Nanobody substitutions against an ArsR family regulator

Target, an ArsR family transcriptional regulator from Micrococcales: MDESFDGAKIYRVLANDTRREILELLREPLKHFDNDKYLGYGLAIEGGICVQDIQRSLNISQSVASTYLKSMQDAGLLLSYRAGRWTYYRRDEKGIGAFSDWVRKTL

Starting binder, a nanobody of 124 residues: EVQLVESGGRLVRTGGSLRLSCAASGFTSSIHVMGWFRQAPGKEREVVAAILLSNGSAWHADFVKGRFTISRDNAKNTVYLQMNSLKPEDTAVYYCAALREDFLSIAPENYDYWGQGTQVTVSS

Backbone model:
């Protein structure tokens, strides 16, 4: 098991309905976000969704979206990258899988 | 400082299949995305498929419509392009490319390293 993995931290992050919904939206970006916009930037939407689009899809404030996405990244559930002035998030399937394995083994 | 070597291009009949390989060597820990591009004579280079090396998330251009599949073998620092149901319009030089940034780019100008290409010719 990875020494940086912290299942309890992930539990606390996922206790929030909105943070779980972020994971679901990012599972199927083509269903929820404007693919043509991303193609216009030279990006595959499967590689990540910008903070503003996530915020608008969930109808939450910018500060809430930024806080949630950062906490999920810090817990190992999301990865981020920058392209230009924008930050994009995608699911960290390695971290999500590690949590699933941890739950199976310890609970 | 990353070198990419494509292989597997050859002459095949319409409807045939072909698997291209691209082996990366050198400072491969620095690359996060690999892609396949193609260029037919007199045409612009165009993206075929791209893959995030960390998790295998892949993108495929519409014109391959599930006929082509990009995949990766991180242990061998290699990506593949499985090409099925080949058509004469698939005739091109196929290039492997790699990107140091961790975003799934489909724009050729963002890619840092390029292979020398492998010719695929599909006969009618």
């Amino acid at each position: 098991m990875d020494e940086s993995f912290d299942g309890a931290k992930i539990y606390r992050v996922l206790a929030n309905d909105t943070r779980r919904e972020i994971l679901e939206l990012l599972r199927e970006p083509l269903k929820h976000f404007d693919n043509d916009k991303y193609l216009g930037y030279g990006l595959a939407i499967e590689g990540g969704i910008c903070v503003q689009d996530i915020q608008r899809s969930l109808n939450i404030s910018q500060s809430v979206a930024s806080t949630y996405l950062k906490s999920m990244q810090d817990a190992g559930l999301l990865l981020s990258y920058r392209a230009g002035r924008w930050t994009y998030y995608r699911r960290d399937e390695k971290g999500i899988g590690a949590f699933s394995d941890w739950v199976r083994k310890t609970l | 400082e990353v070198q990419l070597v494509e292989s597997g291009g050859r002459l095949v009949r319409t409807g045939g299949s072909l698997r291209l390989s691209c082996a990366a060597s050198g400072f491969t820990s620095s690359i996060h995305v690999m892609g396949w591009f193609r260029q037919a004579p007199g045409k612009e280079r165009e993206v075929v498929a791209a893959i995030l090396l960390s998790n295998g998330s892949a993108w495929h251009a519409d014109f391959v419509k599930g006929r082509f599949t990009i995949s990766r073998d991180n242990a061998k620092n290699t990506v593949y392009l499985q090409m099925n149901s080949l058509k004469p319009e698939d005739t091109a030089v196929y290039y492997c490319a790699a990107l140091r940034e961790d975003f799934l780019s489909i724009a050729p100008e963002n890619y840092d390293y390029w292979g020398q290409g492998t010719q695929v010719t599909v006969s009618s």

The site combines a largely nonpolar stretch of the target, from Leu39 to Gly47, with strands carrying Tyr81 and Arg90. The binder's CDR3 hydrogen-bonds to the backbone of target Gly42 and Ala44, while CDR2 rests against target Leu39, Ala44 and Arg90. Numbering is sequential along each chain and follows no antibody scheme.

All structures and outcomes here are computed predictions, not measurements. Each mutant is built on and compared with the baseline, the best design so far.

1. Q: Binder Asn55 grazes target Arg90 and Arg91, and Phe103 lies against target Leu43 and Tyr81. Binder Leu104 contacts target Ala44, Glu46 and Gly47, while Ile106 meets target Leu39, Gly42 and Leu43. Do N55D, F103K, L104F and I106L strengthen the binder's hold? A: Yes, predicted binding strengthens greatly, and this becomes the baseline. Asp55 forms a salt bridge with target Arg90, which gains a hydrogen bond from binder Ser54 and loses one to the binder's Asp102 backbone. Lys103 and Phe104 keep their predecessors' partners, and Leu106 trades target Leu39 for Ala44. The charge pairing plausibly helps, though no substitution is isolated.

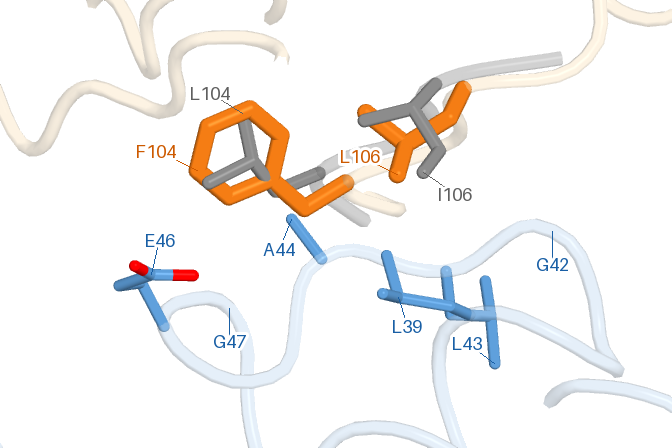
L104F and I106L beside target Leu39, Gly42, Leu43, Ala44 and Glu46, with old side chains gray, new ones orange and target residues blue. Dashes in these pictures mark polar contacts in a single prediction; the text follows the consensus of the predictions, so the two can differ.

2. Q: Binder Ser105 brushes target Gly42 and Leu43, while Leu106 packs along target Gly42 to Ala44 and bonds to the Gly42 backbone. What happens to binding with S105Y and L106I? A: Predicted binding decreases sharply. No reliable pose emerges, so contacts cannot explain the loss. A bulky tyrosine next to a branched isoleucine may fit poorly against the target loop.

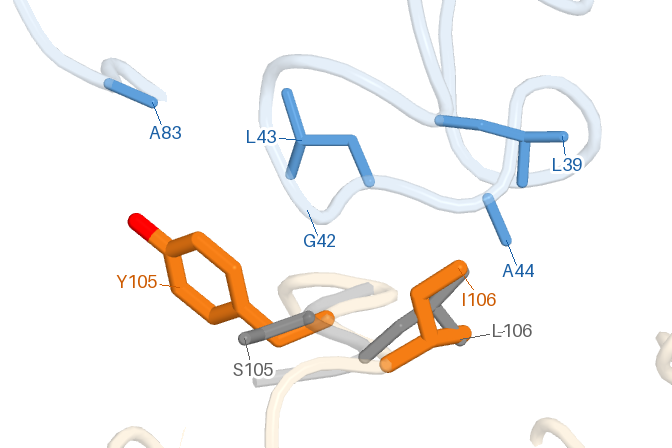
L106I and S105Y near target Leu39, Gly42, Leu43 and Ala44.

3. Q: Binder Lys103 rests on target Leu43 and Tyr81, and Phe104 on target Ala44, Glu46 and Gly47. Is the mutant with K103F and F104L a weaker or stronger partner? A: Much weaker, the prediction suggests. Phe103 keeps the same neighbors, and Leu104 loses target Glu46 but retains the backbone bond to Ala44. Such modest contact changes do not explain so large a drop.

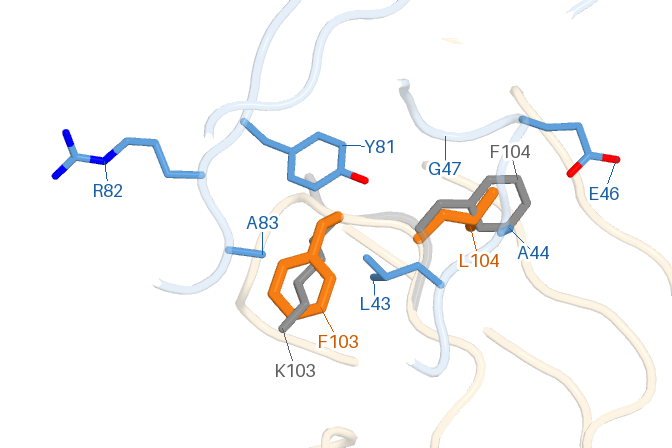
F104L and K103F with target Leu43, Ala44, Glu46 and Tyr81.

4. Q: Binder Ser54 hydrogen-bonds to target Arg90, and Phe104 pairs its backbone with target Ala44. Could S54V and F104I cost the binder some grip? A: Yes, the modelled grip loosens greatly, and the binder cannot be placed with confidence. Valine lacks serine's hydroxyl and isoleucine branches close to the bonded backbone, so either might contribute.

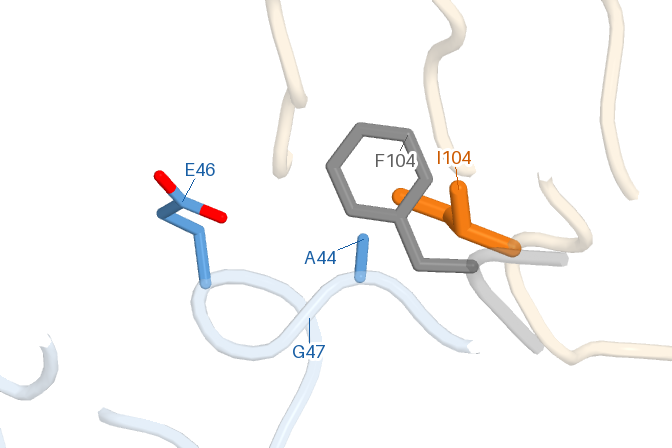
F104I beside target Ala44, Glu46 and Gly47.

5. Q: Binder Ser54 bonds to target Arg90, Lys103 meets target Leu43 and Tyr81, and Phe104 covers target Ala44, Glu46 and Gly47. Binder Asp112 has no steady partner. Would S54G, K103F, F104L and D112N help or hurt? A: Hurt, by a large predicted margin. The Gly54 backbone bonds to target Lys94, and target Glu46 loses binder residue 104 but gains Trp59. Phe103 packs where lysine does, and Asn112 stays unengaged. The pair shared with mutant 3 may be enough to account for the loss.

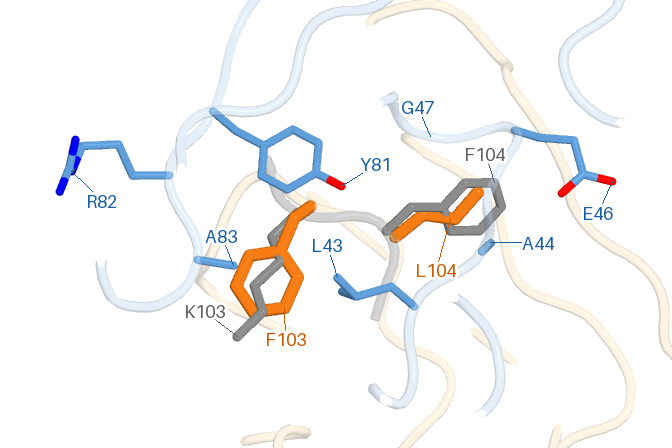
F104L and K103F among target Leu43, Ala44, Glu46, Gly47 and Tyr81.

6. Q: Binder Leu52 leans on target Arg90, Ser54 hydrogen-bonds to it and Asp102 forms a salt bridge with it. Binder Ser105 skims target Gly42 and Leu43. Are L52F, S54T, D102L and S105T together beneficial, detrimental or neutral? A: Strongly detrimental, as computed. Phe52 stays on target Arg90, but Thr54 disengages and Leu102 meets target Leu79 instead. Thr105 bonds to the target's Gly42 backbone, which probably cannot offset the arginine's loss of polar partners.

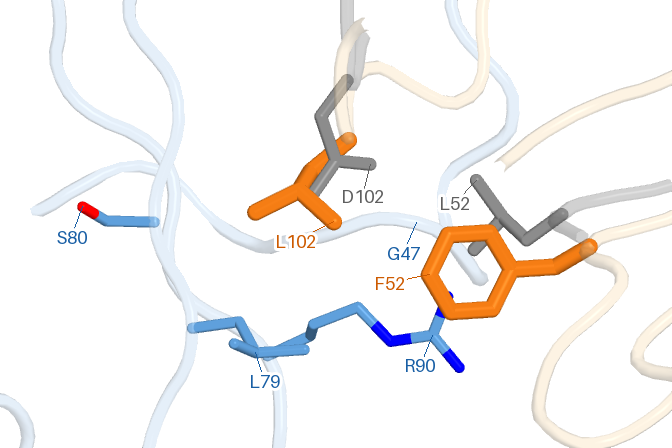
L52F and D102L with target Gly47, Leu79, Ser80 and Arg90.

7. Q: Binder Lys103 contacts target Leu43 and Tyr81, while Phe104 contacts target Ala44, Glu46 and Gly47. Do K103L and F104L strengthen the hold? A: No, predicted binding gets weaker. Leu104 preserves those contacts, whereas Leu103 keeps target Leu43 and exchanges Tyr81 for Tyr88. Lysine's long, flexible chain and charged tip may suit this spot better.

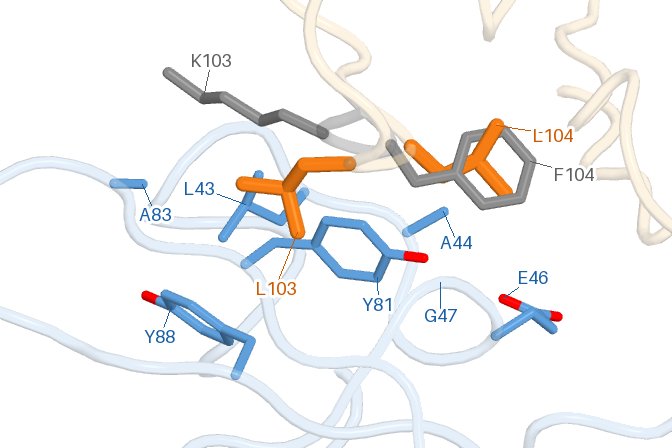
F104L and K103L near target Leu43, Ala44, Tyr81 and Tyr88.

8. Q: Binder Asp102 pairs its charge with target Arg90, and Phe104 sits on target Ala44, Glu46 and Gly47. What happens to binding with D102I and F104M? A: It decreases steeply in the prediction, leaving no trustworthy pose. Isoleucine cannot form a salt bridge, a likely cost, although methionine's share is unknown.

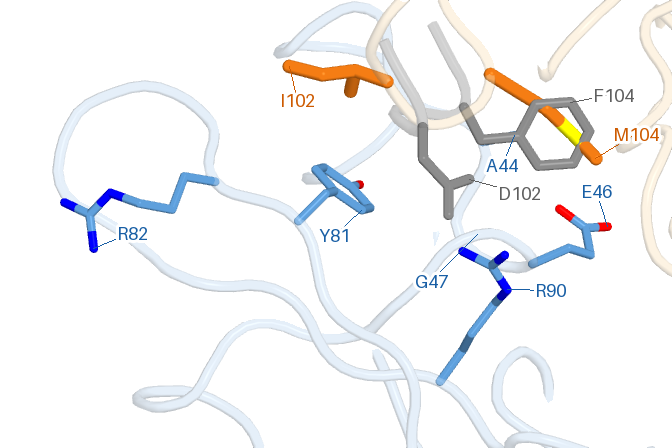
F104M and D102I laid onto the baseline pose, with target Ala44, Glu46, Tyr81 and Arg90.

9. Q: Binder Phe104 and Leu106 pack against target Ala44 and Gly42, respectively, and bond to their backbones. Is the mutant with F104L and L106K a weaker or stronger partner? A: Far weaker, it appears from the model. Its placement is too uncertain to assign contacts. Lysine at 106 would bring a charge against the nonpolar target loop, which is plausibly unfavorable.

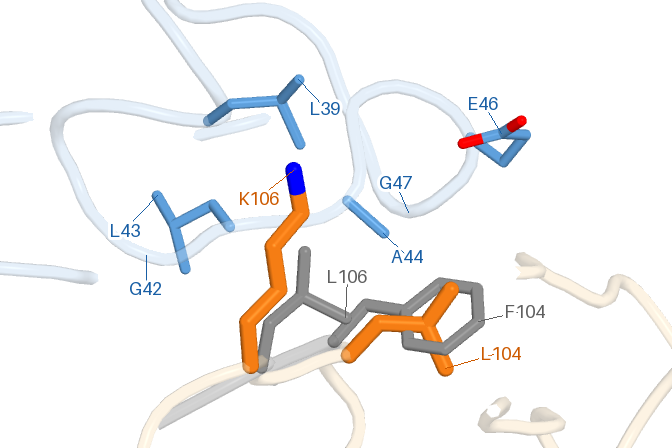
F104L and L106K laid onto the baseline pose, with target Gly42, Leu43, Ala44 and Glu46.

10. Q: Binder Ser57 has no lasting target contact, and Ala107 only just reaches target Gly42. Would S57I and A107L help or hurt? A: Help, the model predicts, and both enter the baseline. Ile57 packs against target Glu46 and Leu107 against target Gly42, while binder Ser54 loses its bond to target Arg90. The larger nonpolar side chains seem to cover surface that the small ones leave open.

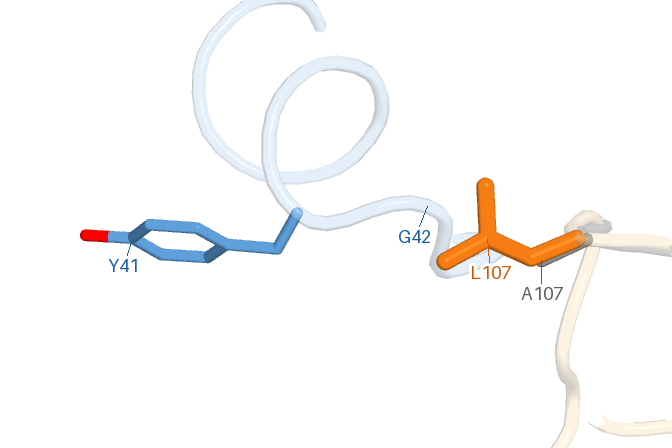
A107L beside target Tyr41 and Gly42.

11. Q: Binder Leu52 rests on target Arg90, and Leu107 on target Gly42. Binder Ser54 grazes target Arg90 and Lys94, as Ser105 does target Gly42 and Leu43. Which label fits L52S, S54Q, S105N and L107H: beneficial, detrimental or neutral? A: Detrimental, with a large predicted loss. Ser52 hydrogen-bonds to target Arg90, the Gln54 backbone bonds to target Lys94, and Asn105 and His107 keep the old neighbors. Binder Trp59, Lys103 and Phe104 lose packing against target Leu39, Ala83 and Glu46, respectively. The new bonds apparently fail to replace that packing.

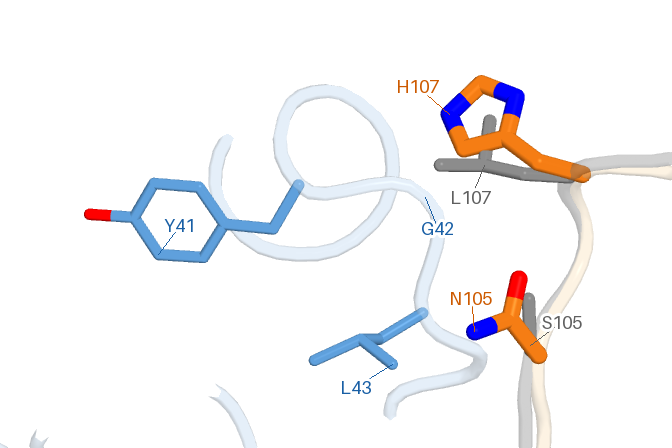
L107H and S105N with target Tyr41, Gly42 and Leu43.

12. Q: Binder Ile57 touches target Glu46, and Trp59 covers target Leu39 and Ala44. Binder Asp102 pairs with target Arg90, and Lys103 meets target Leu43, Tyr81 and Ala83. Do I57W, W59K, D102L and K103W strengthen the hold? A: No, computed binding gets much weaker, with no dependable pose. Removing an aromatic surface and a salt bridge while adding bulk elsewhere offers several possible causes.

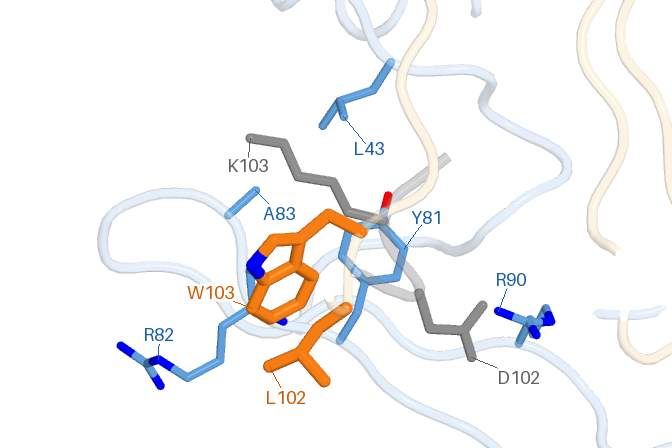
K103W and D102L laid onto the baseline pose, with target Leu43, Tyr81, Ala83 and Arg90.

13. Q: Binder Leu52 lies along target Arg90, and Phe104 over target Ala44, Glu46 and Gly47. What happens to binding with L52G and F104N? A: It is predicted to fall heavily, and the complex cannot be modelled reliably. Glycine has no side chain and asparagine is small and polar, so lost nonpolar packing is a reasonable inference.

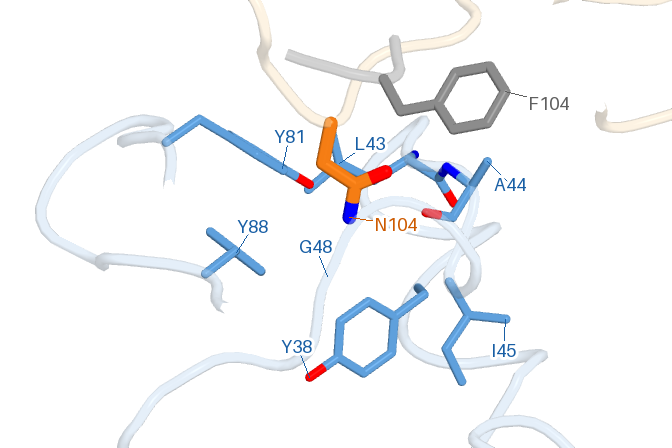
F104N laid onto the baseline pose, with target Leu43, Ala44, Ile45, Tyr81 and Tyr88.

14. Q: Binder Ser54 lightly touches target Arg90 and Lys94, while Phe104 covers target Ala44, Glu46 and Gly47. Could S54Q and F104L cost the binder some grip? A: No, the predicted grip tightens, and this becomes the baseline. Gln54 grazes target Leu79 and Asp92. Leu104 keeps its backbone bond and its packing except at target Glu46, and binder Lys103 leaves target Ala83. These contacts do not explain the gain. Since leucine is acceptable here, the losses in mutants 3, 5, 7 and 9 may stem from the accompanying substitutions.

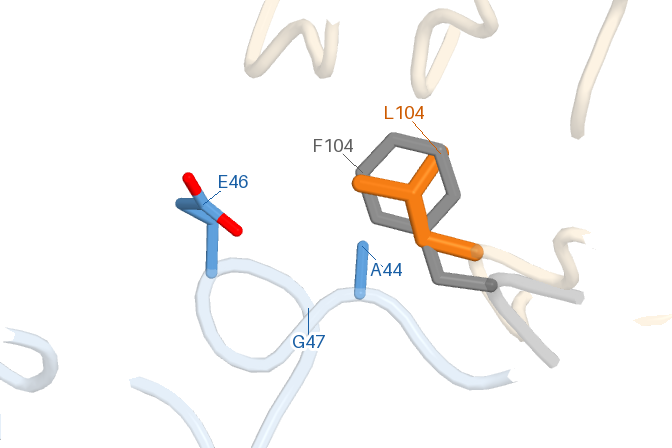
F104L beside target Ala44, Glu46 and Gly47.

15. Q: Binder Ile57 meets target Glu46, and Lys103 meets target Leu43 and Tyr81. Binder Val33 and Pro108 make no steady contact. Is the mutant with V33A, I57T, K103F and P108E a weaker or stronger partner? A: Much weaker, as modelled. Thr57 and Phe103 keep the same partners, and Ala33 and Glu108 gain none. However, binder Trp59 leaves target Leu39, and Asp102 loses its salt bridge to target Arg90, suggesting an indirect shift of the loops.

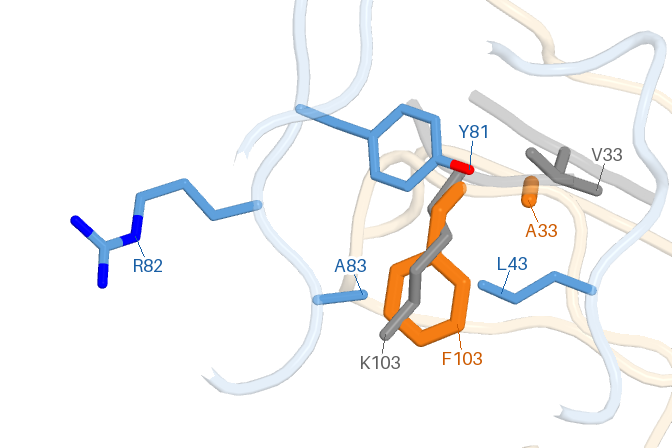
K103F and V33A with target Leu43, Tyr81, Arg82 and Ala83.

16. Q: Binder Ile57 contacts target Glu46, and Trp59 contacts target Leu39 and Ala44. Binder Lys103 rests on target Leu43 and Tyr81, and Leu104 on target Ala44 and Gly47. Would I57H, W59H, K103W and L104M help or hurt? A: Hurt, and badly, in the prediction. His57 makes only glancing contacts, and His59 bonds to target Glu46 but gives up Leu39. Trp103 keeps lysine's neighbors, and Met104 trades target Gly47 for Glu46. The salt bridge from binder Asp102 to target Arg90 also disappears, which may compound the looser CDR2 packing.

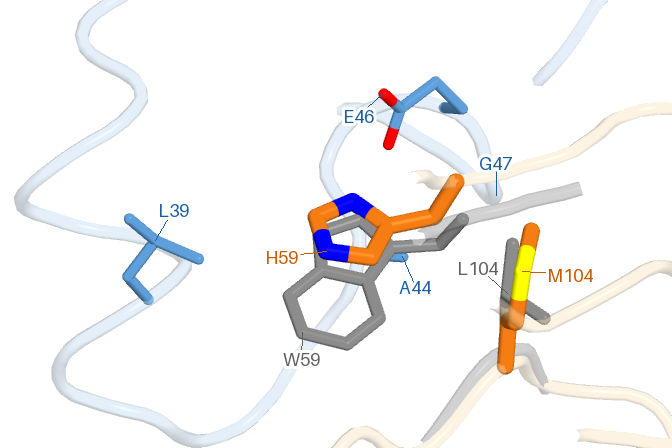
L104M and W59H near target Leu39, Ala44, Glu46 and Gly47.

17. Q: Binder Asp55 forms a salt bridge with target Arg90, and Lys103 spans target Leu43 and Tyr81. Are D55Y and K103I beneficial, detrimental or neutral? A: Highly detrimental to predicted binding. Tyr55 settles against target Leu79 with no charge to offer Arg90, and Ile103 reaches only target Leu43. Both the lost charge pair and the shorter reach probably matter.

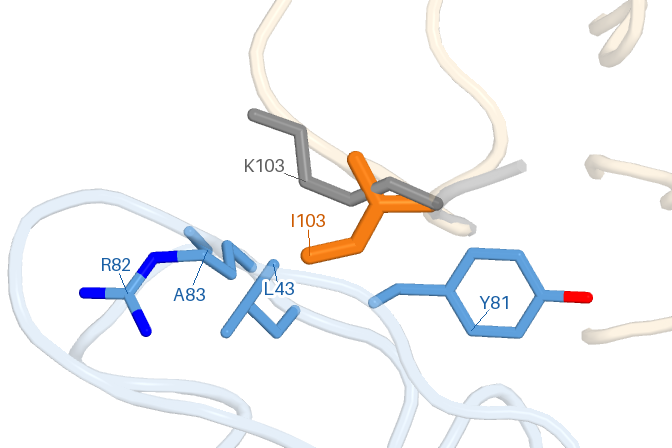
K103I beside target Leu43, Tyr81, Arg82 and Ala83.

18. Q: Binder Leu52 packs against target Arg90, and Asp102 pairs with its charge. Do L52F and D102N strengthen the hold? A: No, binding is expected to weaken. Phe52 spreads across target Gly47, Tyr81 and Arg90, while Asn102 merely brushes target Ser80 and Tyr81. Asparagine resembles aspartate in size but is neutral, so the lost salt bridge may outweigh the broader packing.

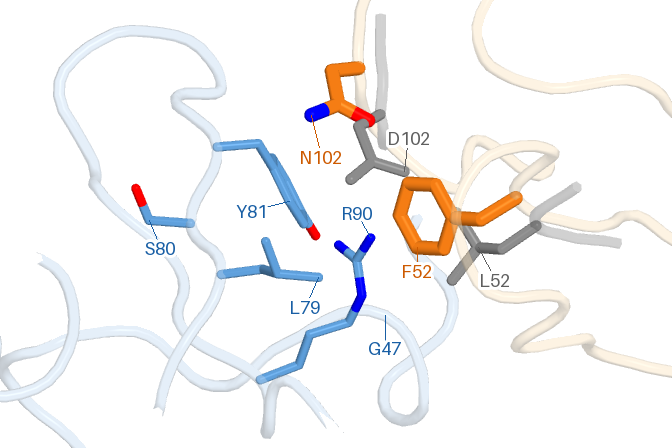
L52F and D102N with target Gly47, Ser80, Tyr81 and Arg90.

The best design overall is mutant 14, predicted to bind far better than the start. It differs from the start by S54Q, N55D, S57I, F103K, I106L and A107L, with position 104 back at leucine.

Final binder: EVQLVESGGRLVRTGGSLRLSCAASGFTSSIHVMGWFRQAPGKEREVVAAILLQDGIAWHADFVKGRFTISRDNAKNTVYLQMNSLKPEDTAVYYCAALREDKLSLLPENYDYWGQGTQVTVSS

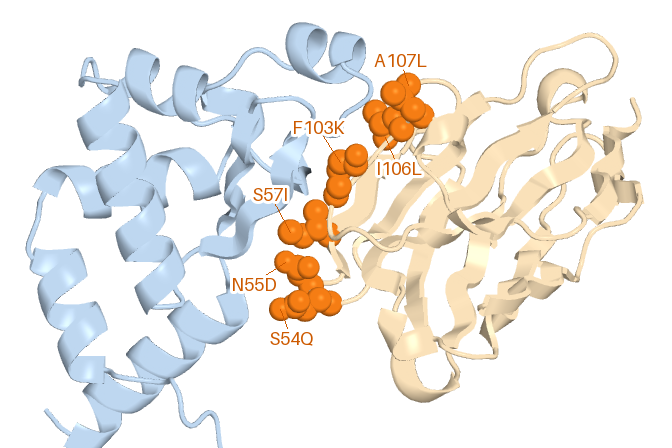
The whole final complex, with the target pale blue, the binder pale orange and side chains that differ from the start as orange spheres.

Around target Arg90, the predictions favor acidic side chains at binder positions 55 and 102, with Leu52 packed alongside. Along the target loop, they favor nonpolar residues that preserve backbone pairing: leucine or phenylalanine at 104 against target Ala44, and leucine at 106 against target Gly42. Binder Trp59 covers target Leu39 and Ala44, while binder Ile57 and Leu107 together extend the packing to target Glu46 and Gly42. At 103, lysine is the favored partner for target Leu43 and Tyr81.

The predictions argue against removing either acid, replacing binder Lys103 with a hydrophobic residue, or putting polar side chains at binder positions 52, 59, 104 and 106. Every mutant combines substitutions, so these preferences are inferred from combinations and remain uncertain for any single position.